# Side-chain swaps in a minibinder against YabA

The target is the initiation-control protein YabA from Exiguobacterium.

Target sequence: MDKKEVMMRVDAIEQQMQLLTEHLGVLKEQLAYLLEENQHMYLENHHLREKVEQLAEVDTTNGDSQIALSGKGQNNLAALYQEGFHICNLHYGQVRKDGDCLFCLSMLNKH

Starting binder sequence: NNGPDESLEAQIERRLARIQRLVLMEFLEIRALILTYRLRRAGGKSPRLKRRLEITEEMMEAVAAAQ

A model of the two together, with the target as the first chain:
Amino acid sequence: MDKKEVMMRVDAIEQQMQLLTEHLGVLKEQLAYLLEENQHMYLENHHLREKVEQLAEVDTTNGDSQIALSGKGQNNLAALYQEGFHICNLHYGQVRKDGDCLFCLSMLNKH
Amino acid sequence: NNGPDESLEAQIERRLARIQRLVLMEFLEIRALILTYRLRRAGGKSPRLKRRLEITEEMMEAVAAAQ
Repeated sequence: MDKKEVMMRVDAIEQQMQLLTEHLGVLKEQLAYLLEENQHMYLENHHLREKVEQLAEVDTTNGDSQIALSGKGQNNLAALYQEGFHICNLHYGQVRKDGDCLFCLSMLNKH
Repeated sequence: NNGPDESLEAQIERRLARIQRLVLMEFLEIRALILTYRLRRAGGKSPRLKRRLEITEEMMEAVAAAQ
């Protein structure tokens, strides 16, 4: 009667919420994996960019001209670009063949 | 489940409250996971994200203590 029907509905709700809890647990594990993978790629990208910036500073050792700009890495990149090199992610370190590179200029104008 | 003298209404409230706490804990753990990730991306230097994570962790402790 009414008591039996009420308890059957409580049982059904409890079972559905237990299933929801299990699904949330699986989601949590999948999300943890994805976020750790994204964090790893972010840190590796950051470390690679730092290495590229350090290499650009070292390559200014030829000559006593005022090419070696200190301070921020963007100033060093601008010097490399003025010397005719790509500084974009696609062609970094390569000699430019067609004049200005829009990707390089976009990086230099980021402010 | 517990107590031979527990009323039907008390049993219902106890069982639903238990399940409510279990579901809420999972949501809070997911929120903490996301906030921890966002805080690491900010270099650990976002007072706003730190405060949100602290609040989330305090809620998790309260839910766990409620049994």

All structures and outcomes here are computed predictions, and the proteins may behave differently in an experiment.

## 1. I12W

The swap I12W, in the binder's first helix, reduces predicted binding. I12 rests against target M7 and V10, whereas the tryptophan variant cannot be placed reliably on the target. Both side chains are hydrophobic, so the likely difficulty is fitting a broad indole ring into a space suited to isoleucine. The starting design is kept.

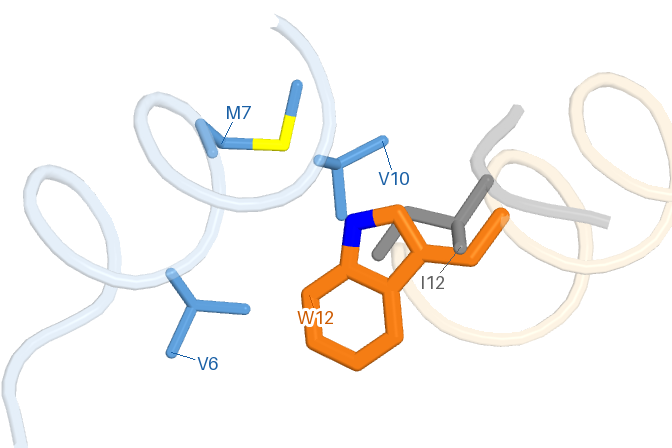
I12W beside target V6, M7 and V10, with the old side chain gray, the new one orange and target residues blue. Each close-up shows one of several predicted models, with close polar atoms joined by dashes; only those that persist from model to model count as bonds in the text.

## 2. R15M and L33I

With R15M and L33I together, the variant ranks worse than the starting design and is dropped. Binder R15 originally forms salt bridges with target D11 and E14, while L33 lies against target L31 and A32. After the swaps, the binding arrangement is uncertain. Methionine cannot replace arginine's positive charge, a plausible cause, although this pair alone cannot assign blame.

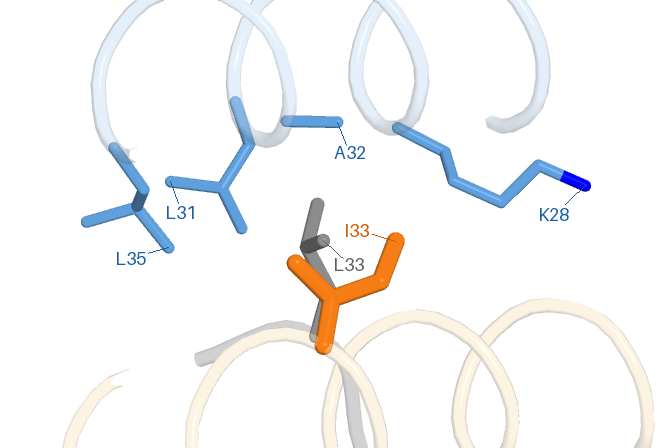
L33I with target K28, L31, A32 and L35.

## 3. L22T and R40Y

Combining L22T and R40Y weakens the modelled interaction, so the starting design stays. Binder L22 only grazes target Q18 and T21, but R40 makes a salt bridge with target E36. The variant's own contacts are unresolved. Tyrosine removes the charge and threonine favors helices less than leucine does, so either swap could contribute.

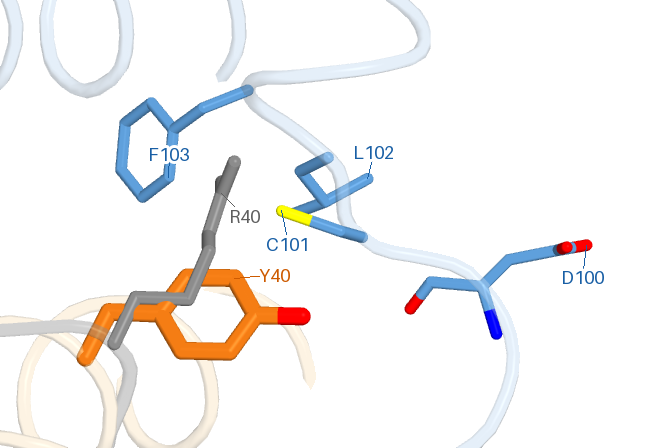
R40Y with target D100, C101, L102 and F103, the old binder overlaid on the new pose.

## 4. I19F

The I19F variant is expected to be a weaker binder than the starting design and is set aside. Binder I19 sits against target E14 and M17, and with phenylalanine there, no dependable binding mode emerges. A rigid aromatic ring may need more room than the facing helices allow.

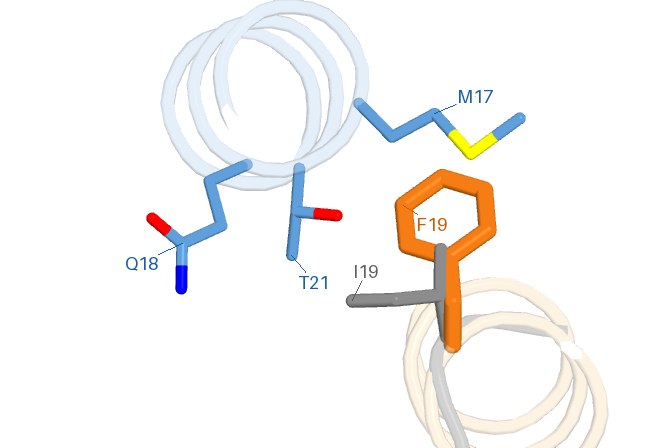
I19F with target M17, Q18 and T21, the old binder overlaid on the new pose.

## 5. L16D

Introducing L16D reduces predicted binding, and leucine is retained. Binder L16 makes only glancing contact with target V10 and I13, yet the swap leaves the binder's placement in doubt. Aspartate probably pays a price for bringing charge near these nonpolar side chains, and it is also a poorer helix former.

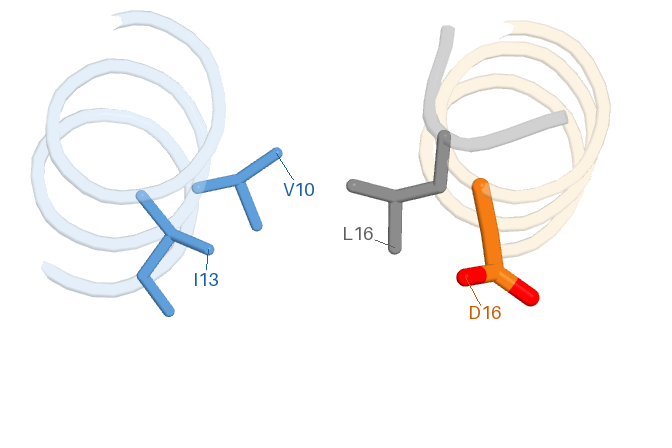
L16D beside target V10 and I13.

## 6. F27I and L33I

The pair F27I and L33I ranks worse than the starting design and is discarded. Beforehand, binder F27 meets target L24, and L33 meets target L31 and A32. Afterward, the model offers no trustworthy interface. Both swaps preserve hydrophobicity while adding a branch next to the backbone, so shape or helix stability may matter, but their effects are not separated.

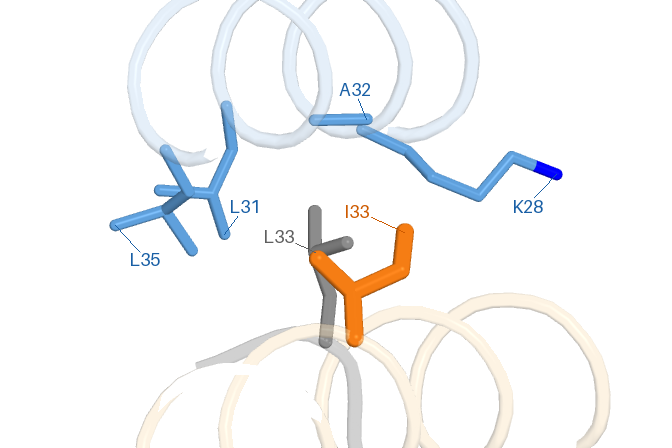
L33I among target K28, L31, A32 and L35.

## 7. E29K and L33G

When E29K accompanies L33G, the modelled interaction gets weaker, and neither is kept. Binder E29 normally forms a salt bridge with target K28, near where L33 covers target L31 and A32. The variant has no well-defined docking position. Lysine could repel target K28, while glycine removes a packing side chain and tends to loosen helices.

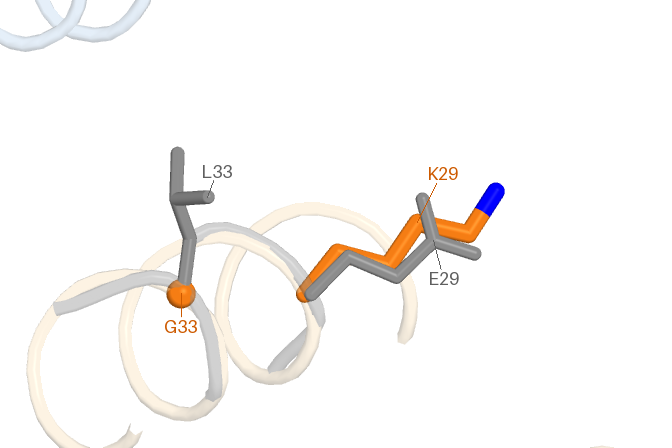
L33G and E29K, the old binder overlaid on the new pose, with no target residue close enough to draw.

## 8. I19R and R40H

Predicted binding falls below that of the starting design with I19R and R40H, so both are dropped. Binder I19 originally contacts target E14 and M17, and R40 pairs with target E36. Neither replacement can be located with confidence. Arginine might complement target E14 but may be too bulky here, and the shorter, mostly neutral histidine is a poor salt-bridge partner.

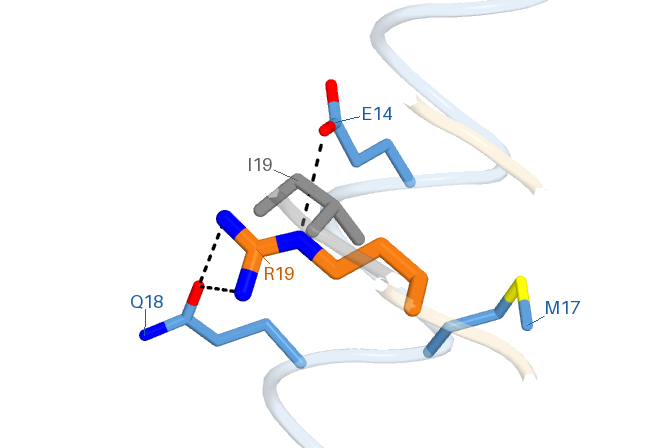
I19R near target E14, M17 and Q18.

## 9. V23M and R41W

A variant carrying V23M and R41W ranks worse, leaving the starting design in place. Binder V23 nestles against target M17, and R41 lies along target Y42. How the altered binder sits is unclear. Both replacements add bulk and might crowd these contacts, though neither is tested alone.

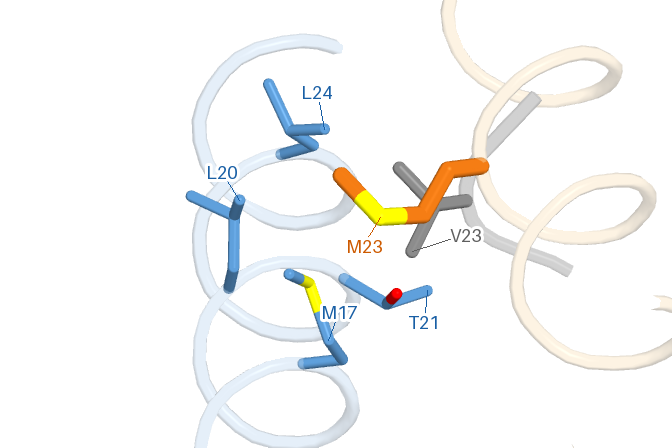
V23M with target M17, L20, T21 and L24.

## 10. D5G and V23P

Making D5G and V23P reduces predicted binding, and the starting design remains the best design so far. Binder D5 is a loop residue with no persistent target contact, while V23 touches target M17 from mid-helix. The variant yields no reliable complex. Proline is the likelier cause, since it lacks the backbone hydrogen-bond donor a helix needs and often introduces a kink.

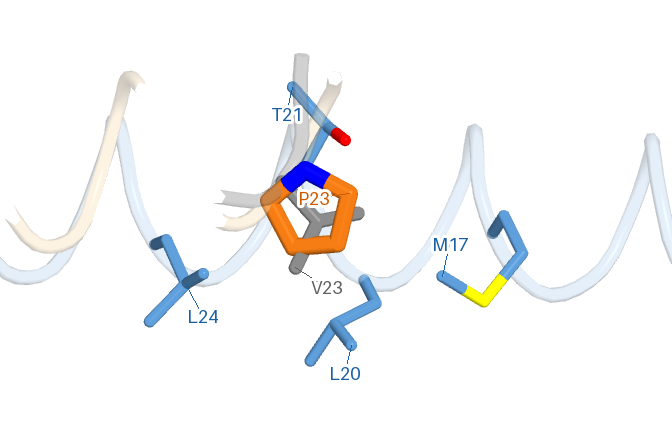
V23P with target M17, L20, T21 and L24.

## 11. A10S and Q11E

With A10S and Q11E, predicted binding is improved. Binder position 10 makes no lasting target contact as either alanine or serine. At position 11, glutamine only brushes target M7, whereas glutamate packs against it. Methionine is uncharged, so this is no salt bridge, and the closer contact does not establish which swap helps. Both are carried forward in the best design so far.

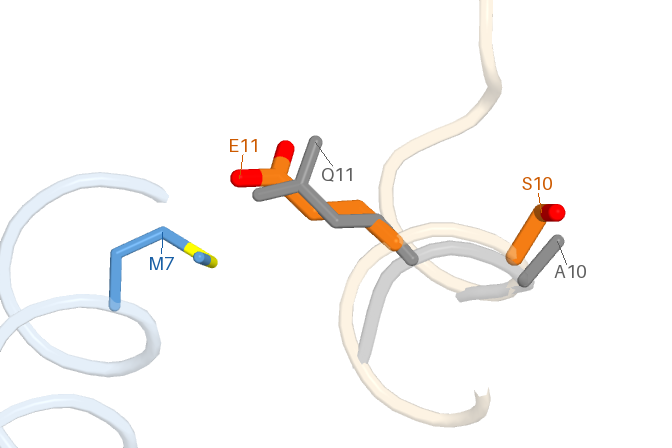
Q11E and A10S with target M7.

## 12. E11V and E26Y

Adding E11V and E26Y makes the modelled interaction far weaker than in the best design so far, and both are rejected. Binder E11 lies against target M7. E26 contacts target T21 and L24 and forms a salt bridge with target K28. The new contacts are too uncertain to interpret, but exchanging that charge partner for a large neutral ring is a plausible cause.

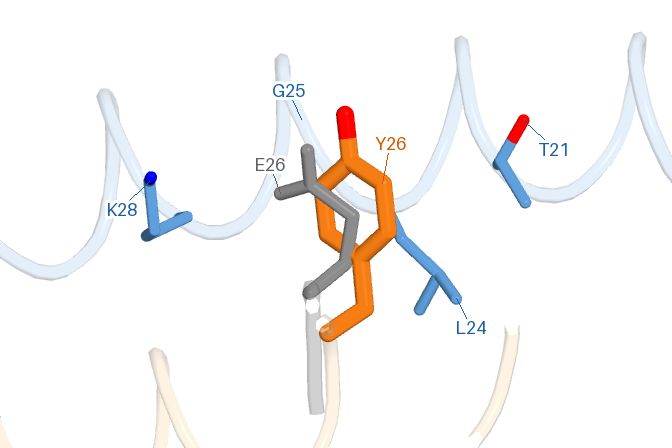
E26Y among target T21, L24, G25 and K28.

## 13. I19A

The single swap I19A ranks better and joins the best design so far. Alanine keeps the contact with target M17 but gives up the one with target E14, and binder E26 stops packing against target T21. Lost contacts do not by themselves explain a gain. Given the results with phenylalanine and arginine, a small side chain may let the helices settle together more comfortably.

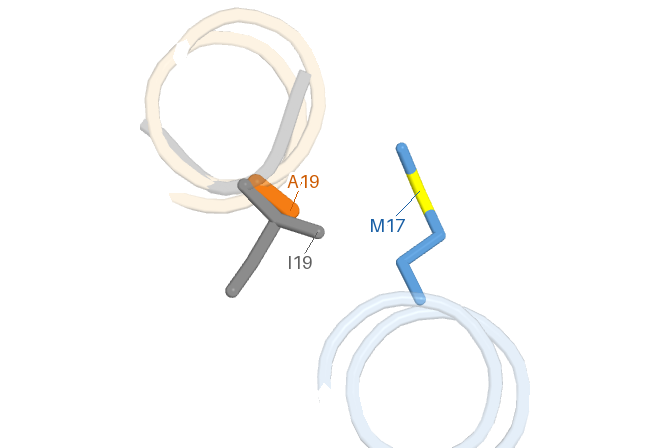
I19A with target M17, the old binder overlaid on the new pose.

## 14. I30Q and R41W

Together, I30Q and R41W greatly reduce predicted binding, and neither is adopted. Binder I30 fits against target L24 and K28, and R41 against target Y42, while the variant's position cannot be trusted. Glutamine would put a polar amide into a largely nonpolar contact. However, R41W also appears in variant 9, which ranks worse, so it may share responsibility.

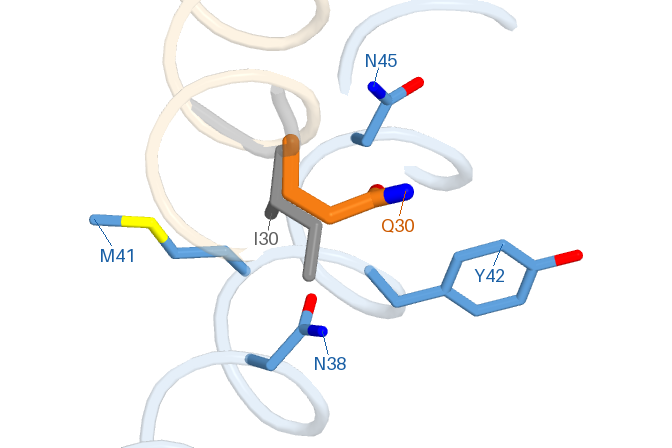
I30Q with target N38, M41, Y42 and N45, the old binder overlaid on the new pose.

## 15. Q20L and L35I

The variant with Q20L and L35I is expected to be a stronger binder, and it becomes the best design so far. Binder position 20 skims target M17 both before and after, and position 35 has no stable target contact in either form. Binder F27 loses its packing against target L24. These contacts leave the improvement unexplained, and neither swap can be credited alone.

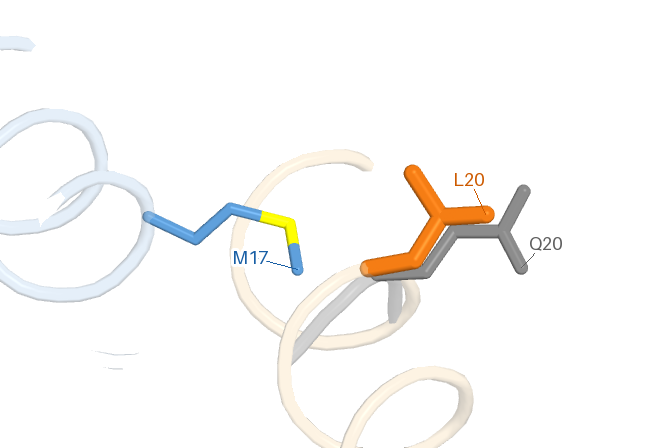
Q20L beside target M17.

## 16. L16Y and Y37W

Swapping in L16Y and Y37W weakens the modelled interaction, so the pair is left out. Binder L16 by now packs against target I13, and tyrosine reaches target V10 as well. W37 keeps Y37's contact with target L35, adds a hydrogen bond to that residue's backbone, and trades target Q39 for N38. Meanwhile, binder I12 loses its packing with target M7. The larger rings may gain local contacts at the expense of the fit elsewhere.

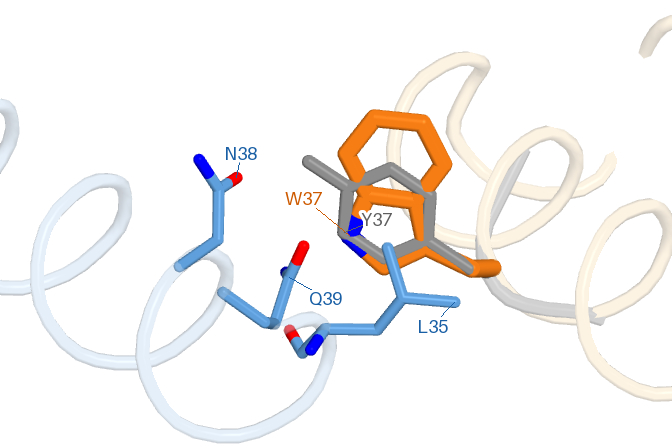
Y37W with target L35, N38 and Q39.

## 17. E11V and L20V

After E11V and L20V, predicted binding is essentially unchanged, and the best design so far is retained. Binder V11 has only slight contact with target M7, where glutamate packed, and position 20 still just reaches target M17. Close packing at position 11 therefore seems dispensable. This also points toward E26Y as the main problem in variant 12, although the background has since changed.

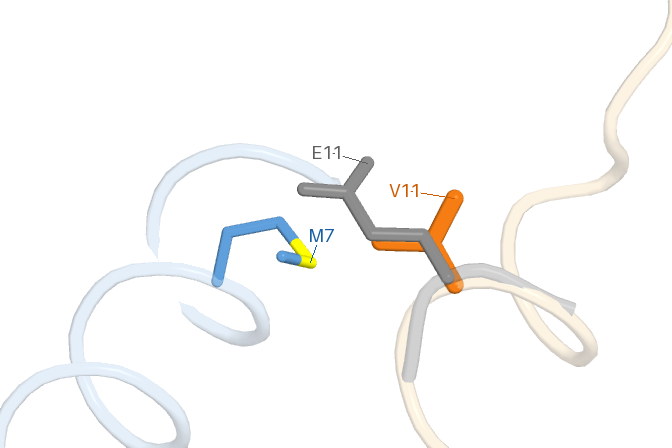
E11V with target M7, the old binder overlaid on the new pose.

## 18. L33I and E57L

The combination of L33I and E57L ranks about the same as the best design so far and is not carried forward. Binder position 33 keeps target A32 and shifts from target L31 to K28. Position 57, in the second helix, has no consistent target contact either way. Isoleucine appears tolerated at 33, which casts suspicion on R15M and F27I in variants 2 and 6 without isolating them.

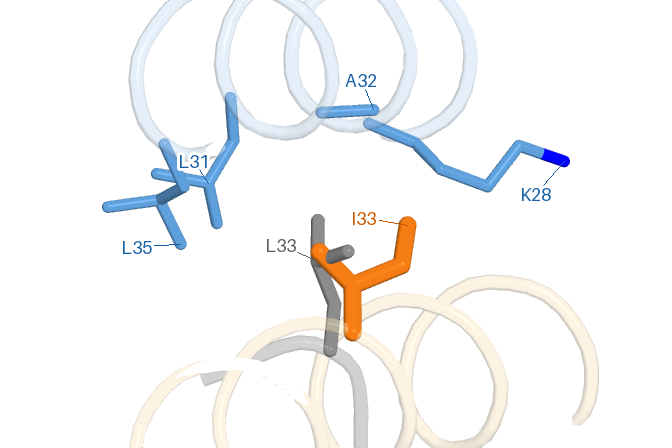
L33I alongside target K28, L31, A32 and L35.

## 19. A19S

With A19S, the modelled interaction stays about as strong, and alanine is kept. Both side chains rest against target M17. Serine is more polar and less helix-favoring than alanine, so its tolerance suggests that small size is what matters most at binder position 19.

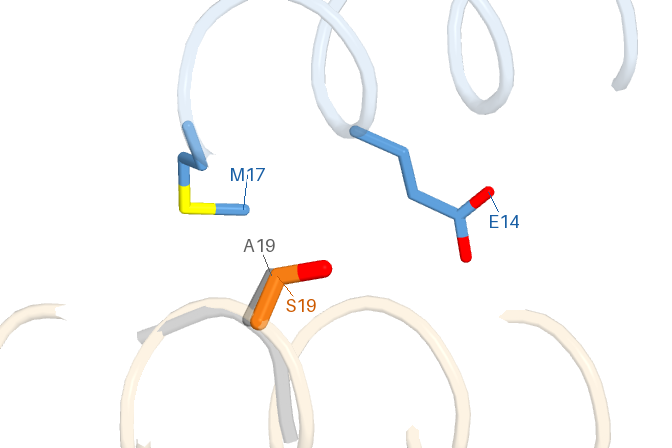
A19S near target E14 and M17.

## The resulting design

The best design overall is variant 15, which carries A10S, Q11E, I19A, Q20L and L35I. It ranks far better than the starting design, and its interface is predicted with confidence.

Final binder sequence: NNGPDESLESEIERRLARALRLVLMEFLEIRALIITYRLRRAGGKSPRLKRRLEITEEMMEAVAAAQ

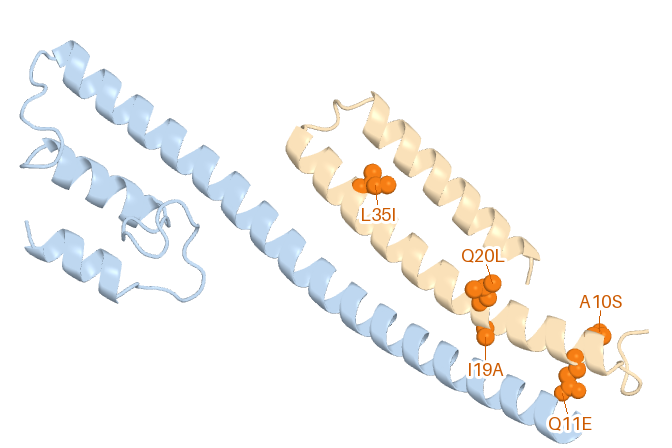
The final complex, with the target pale blue, the binder pale orange and side chains that differ from the start as orange spheres.

## What YabA wants from a binder

The predictions favor a long helix with a stripe of mostly aliphatic side chains. Binder L8, I12 and L16 cover the target's M7, V10 and I13. A19 and V23 meet target M17, and I30, L33 and I34 continue along the target from L24 to A32. Farther on, binder Y37 contacts target L35 and Q39, and R41 lies against target Y42.

The favored designs also keep complementary charges beside this stripe: binder R15 for target D11 and E14, binder E26 and E29 for target K28, and binder R40 for target E36. Every variant that replaces one of these ranks worse, though each includes another swap.

The clearest preference is for a small residue, alanine or serine, at binder position 19. Positions 11 and 20 appear to accept valine, and position 33 isoleucine. Single swaps argue against tryptophan at 12, aspartate at 16 and phenylalanine at 19. Paired swaps suggest, less directly, avoiding proline or glycine within the binding helix, a polar residue at 30, and larger rings at 16, 37 or 41. Overall, predicted binding seems to depend more on an uncrowded fit along the whole helix than on extra contact at any one position.